The target is a type II toxin-antitoxin system PemK/MazF family toxin from Pediococcus pentosaceus.

Target sequence: MAEIKRGDIYYVRLKKTGNHIQEGVRPCLVIQNDKGNEHSPNTIVAPITTAIKNKLATHVRIPYGRAIRGTILCEAVVTISKNSILKNRKSDHLSEETMSKVDEALKISVGL

Starting nanobody, numbered sequentially along the chain: EVQLVESGGGLVQAGGSLRLSCVASGITISKTLLAWYRQPPGNERDWVATIEPDIRFYADSVKGRFTVSRDNAKNTLYLQMNSLEPEDTATYYCWDDDKDIWGQGTLVTVSS

Here is the predicted structure of the unmutated complex.
């Protein structure tokens, strides 16, 4: 597995966690800091969906033209094992501009 | 109304093959993330396979035996199941991520 970095998008097999995200495979954005990504068998991700839903301040739309399409759900962050990342899927990596919006959405999610 | 309808289930002997179909109406499946799940008798629903326009993912237990595909002209998702084993006995469901909807399920029984 190539090194996992904050801002990368991978397909992840998610377990049922009570956060309404269905068990199965979906694209997810890595949001854990890179020191944690280097040293831990786990990482933290926000799932991505193409479903059209009521807008929340914790939602960040991926700009058109990217390899991965959809909306990042910063209210639905989950810790996963790196073993849940599927190796045969091309990842994307979000721009600093988009990650700045993710940072703000994450702050809202956790009450900062 | 958006609807998914599975068919093609039945009784088959171990080592046999079945092809399941999931016909979609009210949505265009060519752009969505779609998946097959199965629920063995008395157990929770398990993920089987996921298809996107460009890539497919499979659970380890079915890899090499099952193939997911779609026919955009017929708006239909397929699951080709080969080398069936008694452990594959379950009700199989298709699921659409975009609308978060399920089909009614089709029962597959694999006898030894």
């Amino acid at each position: 597995m190539a090194e996992i970095k904050r801002g990368d998008i991978y397909y992840v097999r998610l377990k049922k966690t009570g956060n309404h995200i269905q068990e199965g495979v979906r694209p997810c954005l890595v949001i854990q800091n890179d020191k944690g990504n280097e040293h831990s068998p786990n990482t933290i991700v926000a799932p991505i969906t193409t479903a059209i839903k009521n807008k929340l301040a914790t939602h960040v739309r991926i700009p058109y033209g990217r390899a991965i399409r959809g909306t990042i759900l910063c209210e639905a962050v989950v810790t996963i094992s790196k073993n849940s990342i599927l190796k045969n899927r091309k990842s994307d990596h979000l721009s600093e501009e988009t990650m700045s919006k993710v940072d703000e959405a994450l702050k809202i999610s956790v009450g900062l | 109304e958006v609807q998914l309808v599975e068919s093609g289930g039945g009784l088959v002997q171990a080592g046999g093959s079945l092809r399941l179909s999931c016909v979609a109406s009210g949505i265009t499946i060519s752009k969505t993330l779609l998946a097959w799940y199965r629920q063995p008798p008395g157990n929770e629903r398990d993920w089987v396979a996921t298809i996107e326009p460009d890539i497919r993912f499979y659970a380890d237990s079915v890899k090499g035996r099952f193939t997911v595909s779609r026919d955009n002209a017929k708006n239909t998702l397929y699951l080709q199941m080969n080398s069936l084993e008694p452990e594959d006995t379950a009700t199989y469901y298709c699921w659409d991520d975009d609308k978060d909807i399920w089909g009614q399920g089709t029962l597959v029984t694999v006898s030894s």

All the structures and binding effects described here come from computer prediction, not from measurements at the bench.

The binder's Phe57, in CDR2, rests against the target's Tyr11, Val25, Leu86 and Asn88. Does Phe57Lys weaken or strengthen the grip? It weakens the predicted grip sharply, and the design cannot be placed on the target with confidence. A flexible, charged lysine is probably a poor substitute for an aromatic ring on this largely hydrophobic patch.

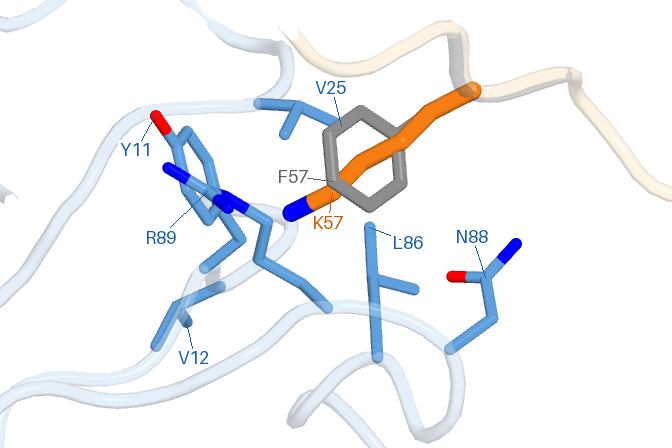
Phe57Lys laid onto the earlier pose, with the old side chain gray, the new one orange, and target residues including Tyr11, Val25 and Leu86 blue. In every panel, a dashed line is a polar contact in that particular model; some don't hold up in repeat predictions, and the text doesn't count them.

Leu33Phe + Phe57Leu changes that same ring along with a CDR1 leucine that grazes target Val25, Arg26 and Pro27. Does this design bind more tightly than the running best? No, it is predicted to bind less tightly, and its pose is uncertain. Extra bulk at 33 or the missing ring at 57 could be responsible.

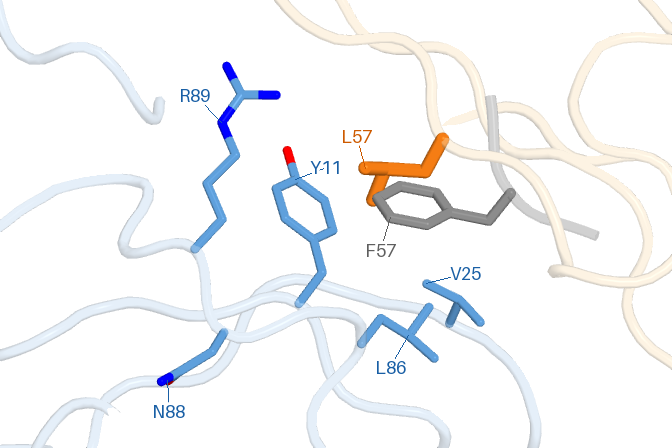
Phe57Leu beside target Tyr11, Val25 and Leu86.

In CDR3, binder Asp97 forms a salt bridge with target Arg26. Is Asp97Phe better, worse or a tie? Far worse, by prediction, with no dependable binding arrangement. Phenylalanine cannot pair with the arginine's charge as a carboxylate does, which likely explains the loss.

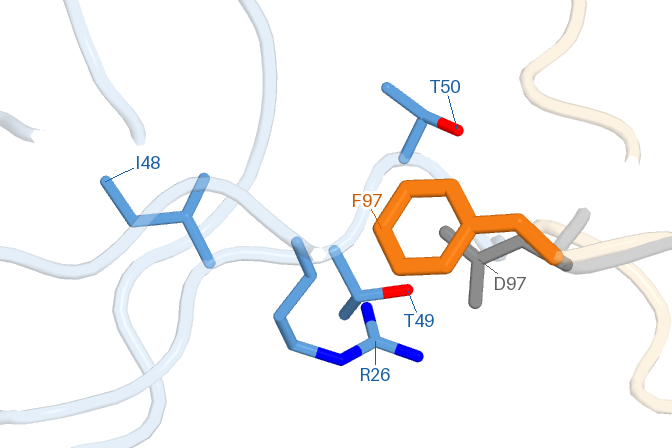
Asp97Phe laid onto the earlier pose, near target Arg26, Thr49 and Thr50.

The binder's Thr50, in CDR2, sits against target Val25. If we make Thr50Asp, do we lose affinity? Yes, predicted affinity falls steeply. There is no trustworthy pose to inspect, but pressing a charge against a hydrophobic valine would plausibly be costly.

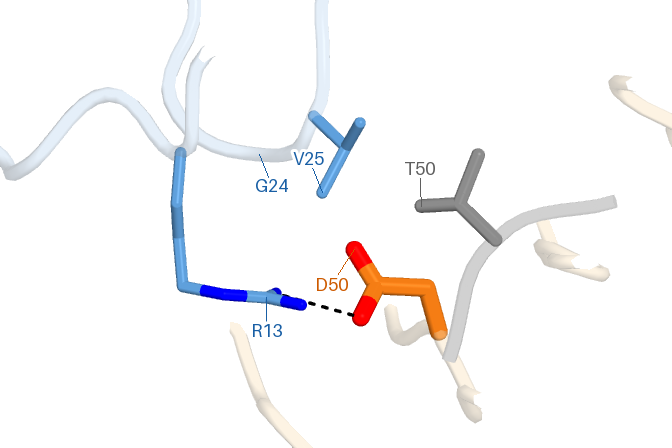
Binder Thr50Asp with target Arg13, Gly24 and Val25.

Thr50Val keeps the branched shape of that same neighbor of target Val25, swapping its hydroxyl for a methyl. Does the grip weaken or strengthen? The modelled grip weakens, and the placement becomes unreliable. Valine would seem a natural partner for another valine, so the contacts do not explain this result.

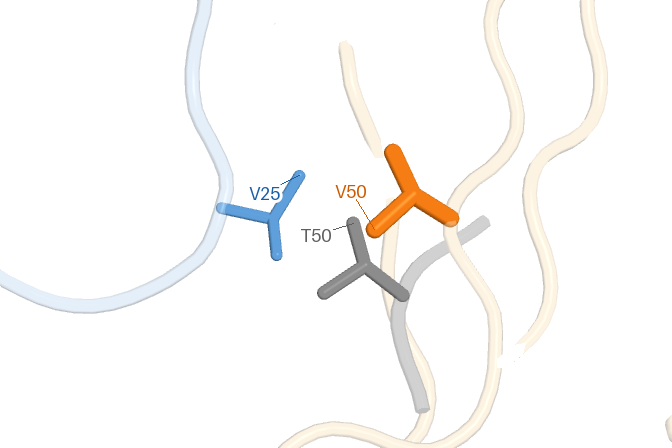
Binder Thr50Val next to target Val25.

Phe57Asn puts a small, neutral amide where the binder's ring covers target Tyr11, Val25, Leu86 and Asn88. Is binding tighter than in the running best? No, it is predicted to be much looser, without a convincing pose. Since asparagine adds no charge, the loss of broad nonpolar contact looks like the problem.

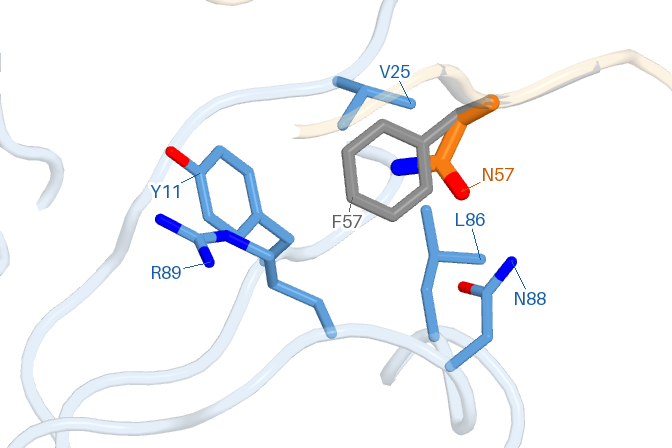
Phe57Asn laid onto the earlier pose, among target Tyr11, Val25, Leu86 and Asn88.

Binder Thr50 leans on target Val25, while binder Ile55 only brushes target Asn88. How does Thr50Ala + Ile55Pro rate: better, worse or tied? The prediction is much worse and leaves the pose unresolved. Alanine may give up packing and proline may distort CDR2, but their effects cannot be separated here.

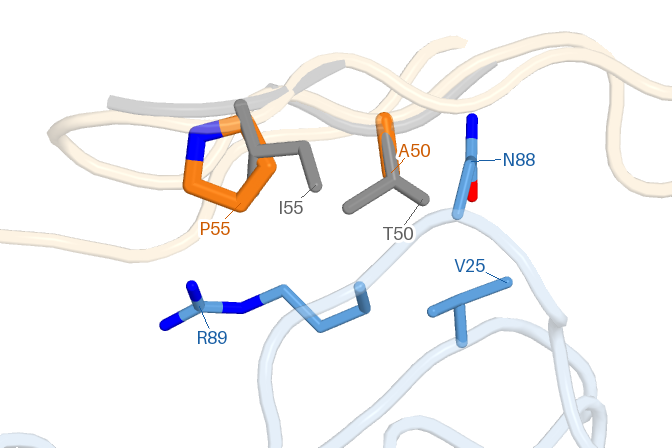
Thr50Ala + Ile55Pro laid onto the earlier pose, with target Val25, Asn88 and Arg89.

Does Leu33Tyr, at the binder leucine that skims target Val25, Arg26 and Pro27, cost affinity? Yes, computed affinity drops, and no clear docking emerges. Although the leucine's contacts are light, the space around it may not suit a large, rigid ring.

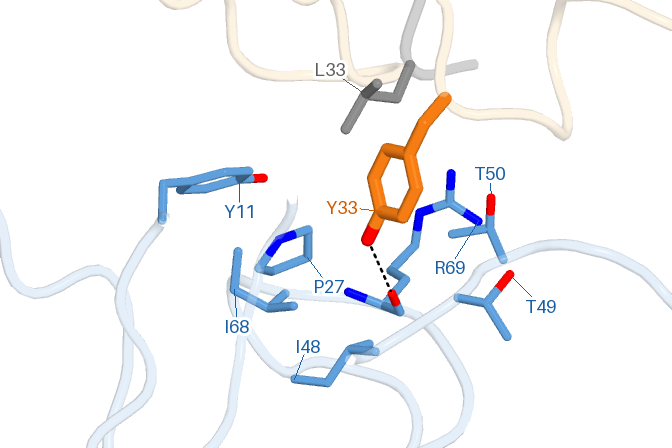
Leu33Tyr with target residues including Tyr11, Pro27, Thr50 and Arg69.

Phe57Met + Asp98Pro replaces the binder's ring on the target's Tyr11 patch and a CDR3 aspartate that just reaches target Thr50 and Ala51. Does the pair loosen or tighten the hold? It loosens the predicted hold, leaving the pose in doubt. Methionine lacks the ring's flat face and proline restricts the backbone, so either could contribute.

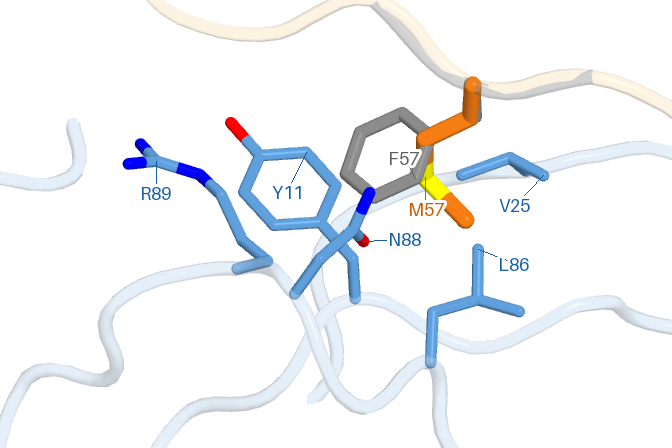
Phe57Met laid onto the earlier pose, facing target Tyr11, Val25 and Leu86.

Phe57Asp + Asp97Phe makes two binder side chains trade places: the ring by target Tyr11 and Val25, and the acid paired with target Arg26. Does this bind more tightly than the running best? No, far less tightly in the prediction, with no credible pose. Each side chain probably lands in surroundings suited to the other. The starting design is still the running best.

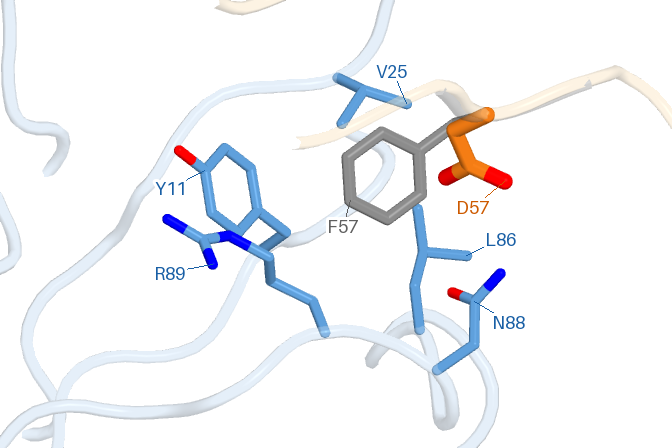
Phe57Asp laid onto the earlier pose, against target Tyr11, Val25 and Leu86.

In CDR2, binder Pro53 has no consistent contact with the target, and Ile55 makes only its glancing one with target Asn88. Is Pro53Arg + Ile55Leu better, worse or a tie? It is predicted to be far better and becomes the running best.

Leu55 now lies against target Tyr11, while Arg53 still has no steady partner. Leucine's different branching may help it reach the tyrosine ring, and removing proline may let the loop adjust. Because the mutations arrive together, neither can take sole credit.

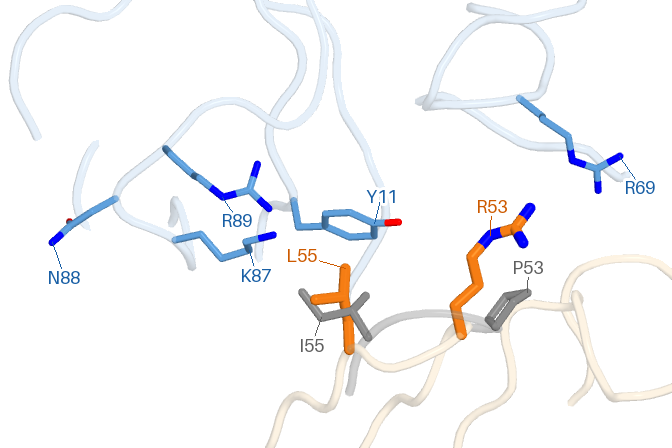
Pro53Arg + Ile55Leu with target residues including Tyr11, Arg69 and Asn88.

Binder Leu55 and Phe57 now share target Tyr11, with Phe57 also meeting target Val25, Leu86 and Lys87. If we make Leu55Trp + Phe57Met, do we lose affinity? Yes, expected affinity falls a long way, and the pose is no longer reliable. Tryptophan may crowd the site, methionine may cover it poorly, or both.

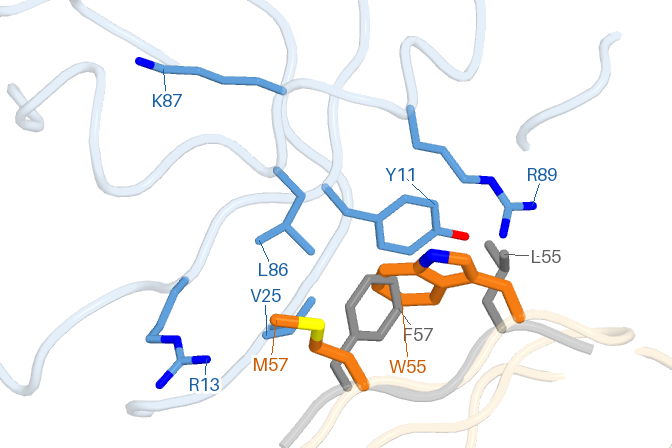
Leu55Trp + Phe57Met around target Tyr11, Val25, Leu86 and Lys87.

Leu33Val shortens the binder side chain at the edge of target Val25, Arg26 and Pro27. Does that weaken or strengthen the grip? It greatly weakens the computed grip, and the binder finds no settled position. Such light contacts do not explain so large a loss. With tyrosine also doing worse, leucine's particular shape may matter, perhaps in supporting the binder's own loops.

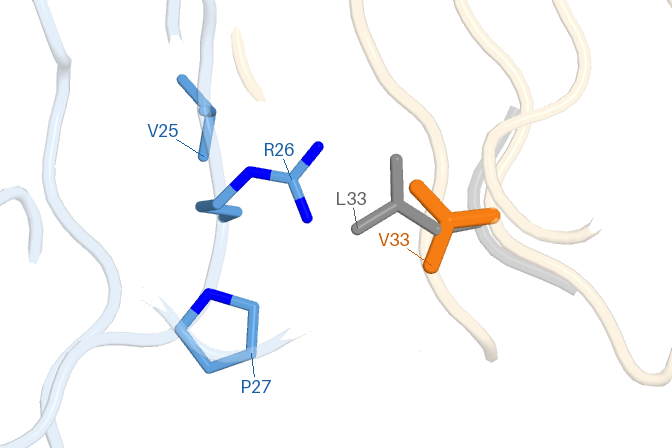
Leu33Val laid onto the earlier pose, by target Val25, Arg26 and Pro27.

Binder Glu52, in CDR2, hydrogen bonds to target Tyr11. Does Glu52Ala bind more tightly than the running best? Yes, it is predicted to, and the mutation is carried forward.

Ala52 nestles against Tyr11, and the binder's framework Tyr37 gains a hydrogen bond to target Gln22. The glutamate's bond may not have repaid the cost of drawing a charged group out of water, whereas a methyl can touch the ring without that penalty.

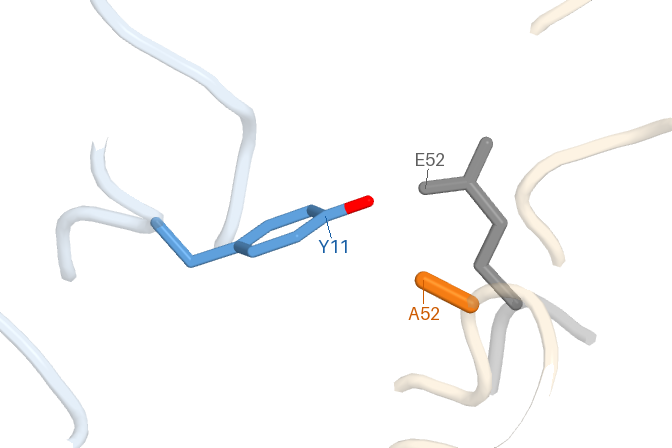
Glu52Ala beside target Tyr11.

In the running best, binder Asp98 hydrogen bonds to target Thr50 and forms a salt bridge with target Arg69. Is Asp98Ala better, worse or level? Better, according to the prediction, making this the new running best.

Ala98 sits against target Thr50 and hydrogen bonds to it through its own backbone. A close fit here seems to be worth more than the salt bridge, perhaps because water competes well for the charged groups.

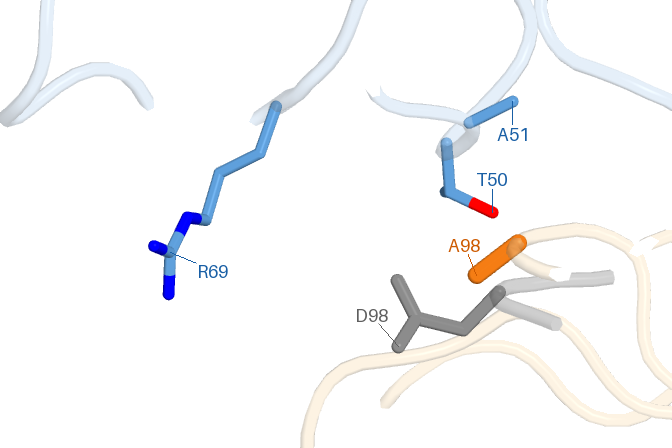
Asp98Ala with target Thr50, Ala51 and Arg69.

Ala98His enlarges the binder residue that now touches target Thr50 and bonds to it through the backbone. Do we give up affinity? Yes, modelled affinity falls, so alanine stays. Histidine hydrogen bonds to the backbone of target Thr50 and contacts target Ile52 instead. These new interactions apparently do not make up for alanine's compact fit.

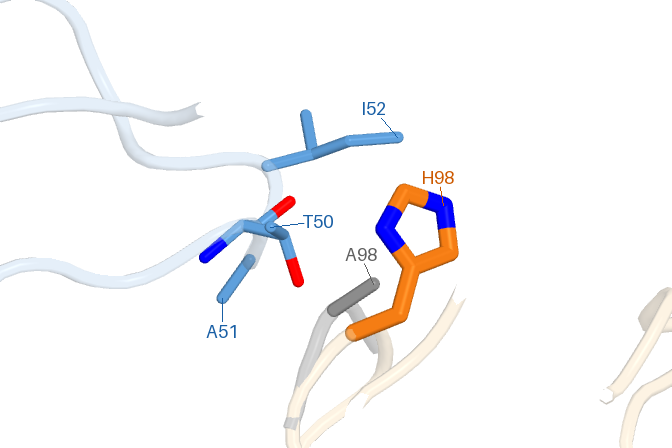
Ala98His near target Thr50, Ala51 and Ile52.

Binder Asp97 now combines its salt bridge to target Arg26 with hydrogen bonds to target Thr49 and Thr50, including the latter's backbone. Does Asp97Gln weaken or strengthen the hold? It weakens the predicted hold severely and is dropped.

Gln97 trades that network for a hydrogen bond to the backbone of target Ile48. Binder Trp95 gains contact with target Arg26, but Leu33 loses its packing there, Ala98 loses its packing against target Thr50, and Trp47 loses a backbone hydrogen bond to target Glu23. Together with Asp97Phe, this suggests that a short, negatively charged side chain anchors the wider interface.

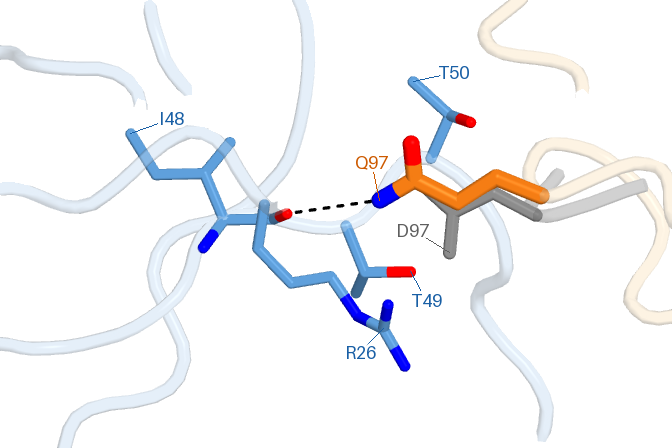
Asp97Gln among target Arg26, Ile48, Thr49 and Thr50.

Ala52Leu adds bulk where the binder's alanine meets target Tyr11. Is binding tighter than in the running best? No, it is predicted to be about as tight, and Ala52 is kept.

Leu52 touches both Tyr11 and Thr50 of the target. Binder Leu33 gains a backbone hydrogen bond to that threonine, while binder Ala98 loses its bond and packing there. The gains and losses plausibly cancel.

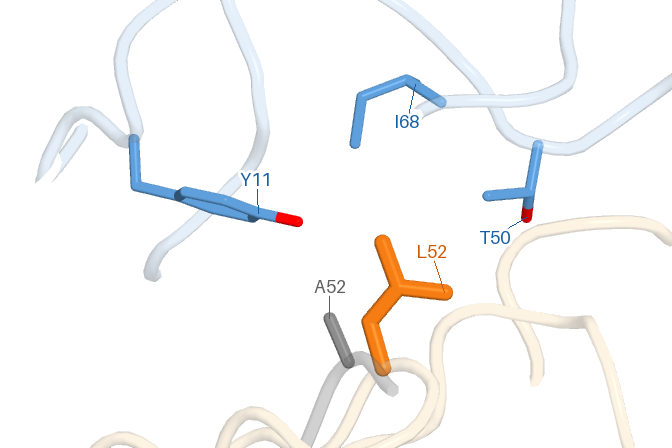
Ala52Leu with target Tyr11, Thr50 and Ile68.

Binder Arg56, in CDR2, makes only faint contact with target Lys87. Is Arg56Ser better, worse or a tie? It is a predicted tie, so the running best keeps arginine. Serine's contact with Lys87 is similarly faint, suggesting that this side chain contributes little to the interface.

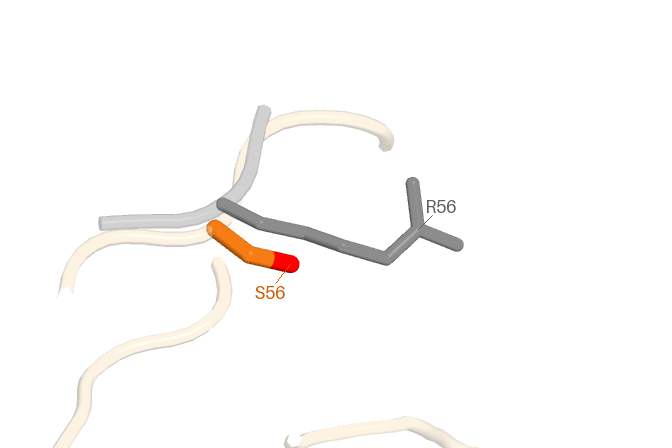
Arg56Ser, with no target residue close enough to be drawn.

The best design overall carries Glu52Ala + Pro53Arg + Ile55Leu + Asp98Ala. It is predicted to bind far better than the starting nanobody, and its interface is modelled with confidence.

Final sequence: EVQLVESGGGLVQAGGSLRLSCVASGITISKTLLAWYRQPPGNERDWVATIARDLRFYADSVKGRFTVSRDNAKNTLYLQMNSLEPEDTATYYCWDDAKDIWGQGTLVTVSS

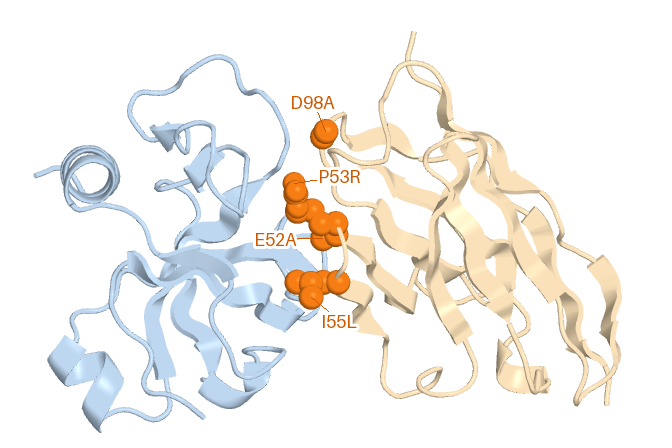
The whole final complex, with the target pale blue, the binder pale orange and the side chains that differ from the start as orange spheres.

What does this target want from a binder? The predictions favor nonpolar cover for the target's Tyr11, Val25 and Leu86. Binder Phe57 spans that patch, and every design that replaces it does worse, especially with a polar or charged residue. Leucine at binder position 55, tested alongside Arg53, adds contact with Tyr11, as does alanine or leucine at 52.

Around target Arg26, Thr49 and Thr50, they favor precise polar pairing from binder Asp97, with a small alanine next door at 98. The binder's framework supplies further contacts, though no mutation tests them: Tyr37 and Trp102 join CDR3's Trp95 around target Gln22, Trp47 lies across target Arg13 and Glu23 through Val25, and Glu44 and Asp46 form salt bridges with target Lys16.

The predictions also favor leaving the binder's Leu33 and Thr50 alone, since even valine is a setback at each, while position 56 tolerates serine. They argue against removing the charge at 97, placing histidine at 98, or keeping an acid at 52 or 98 simply because it makes a hydrogen bond or salt bridge.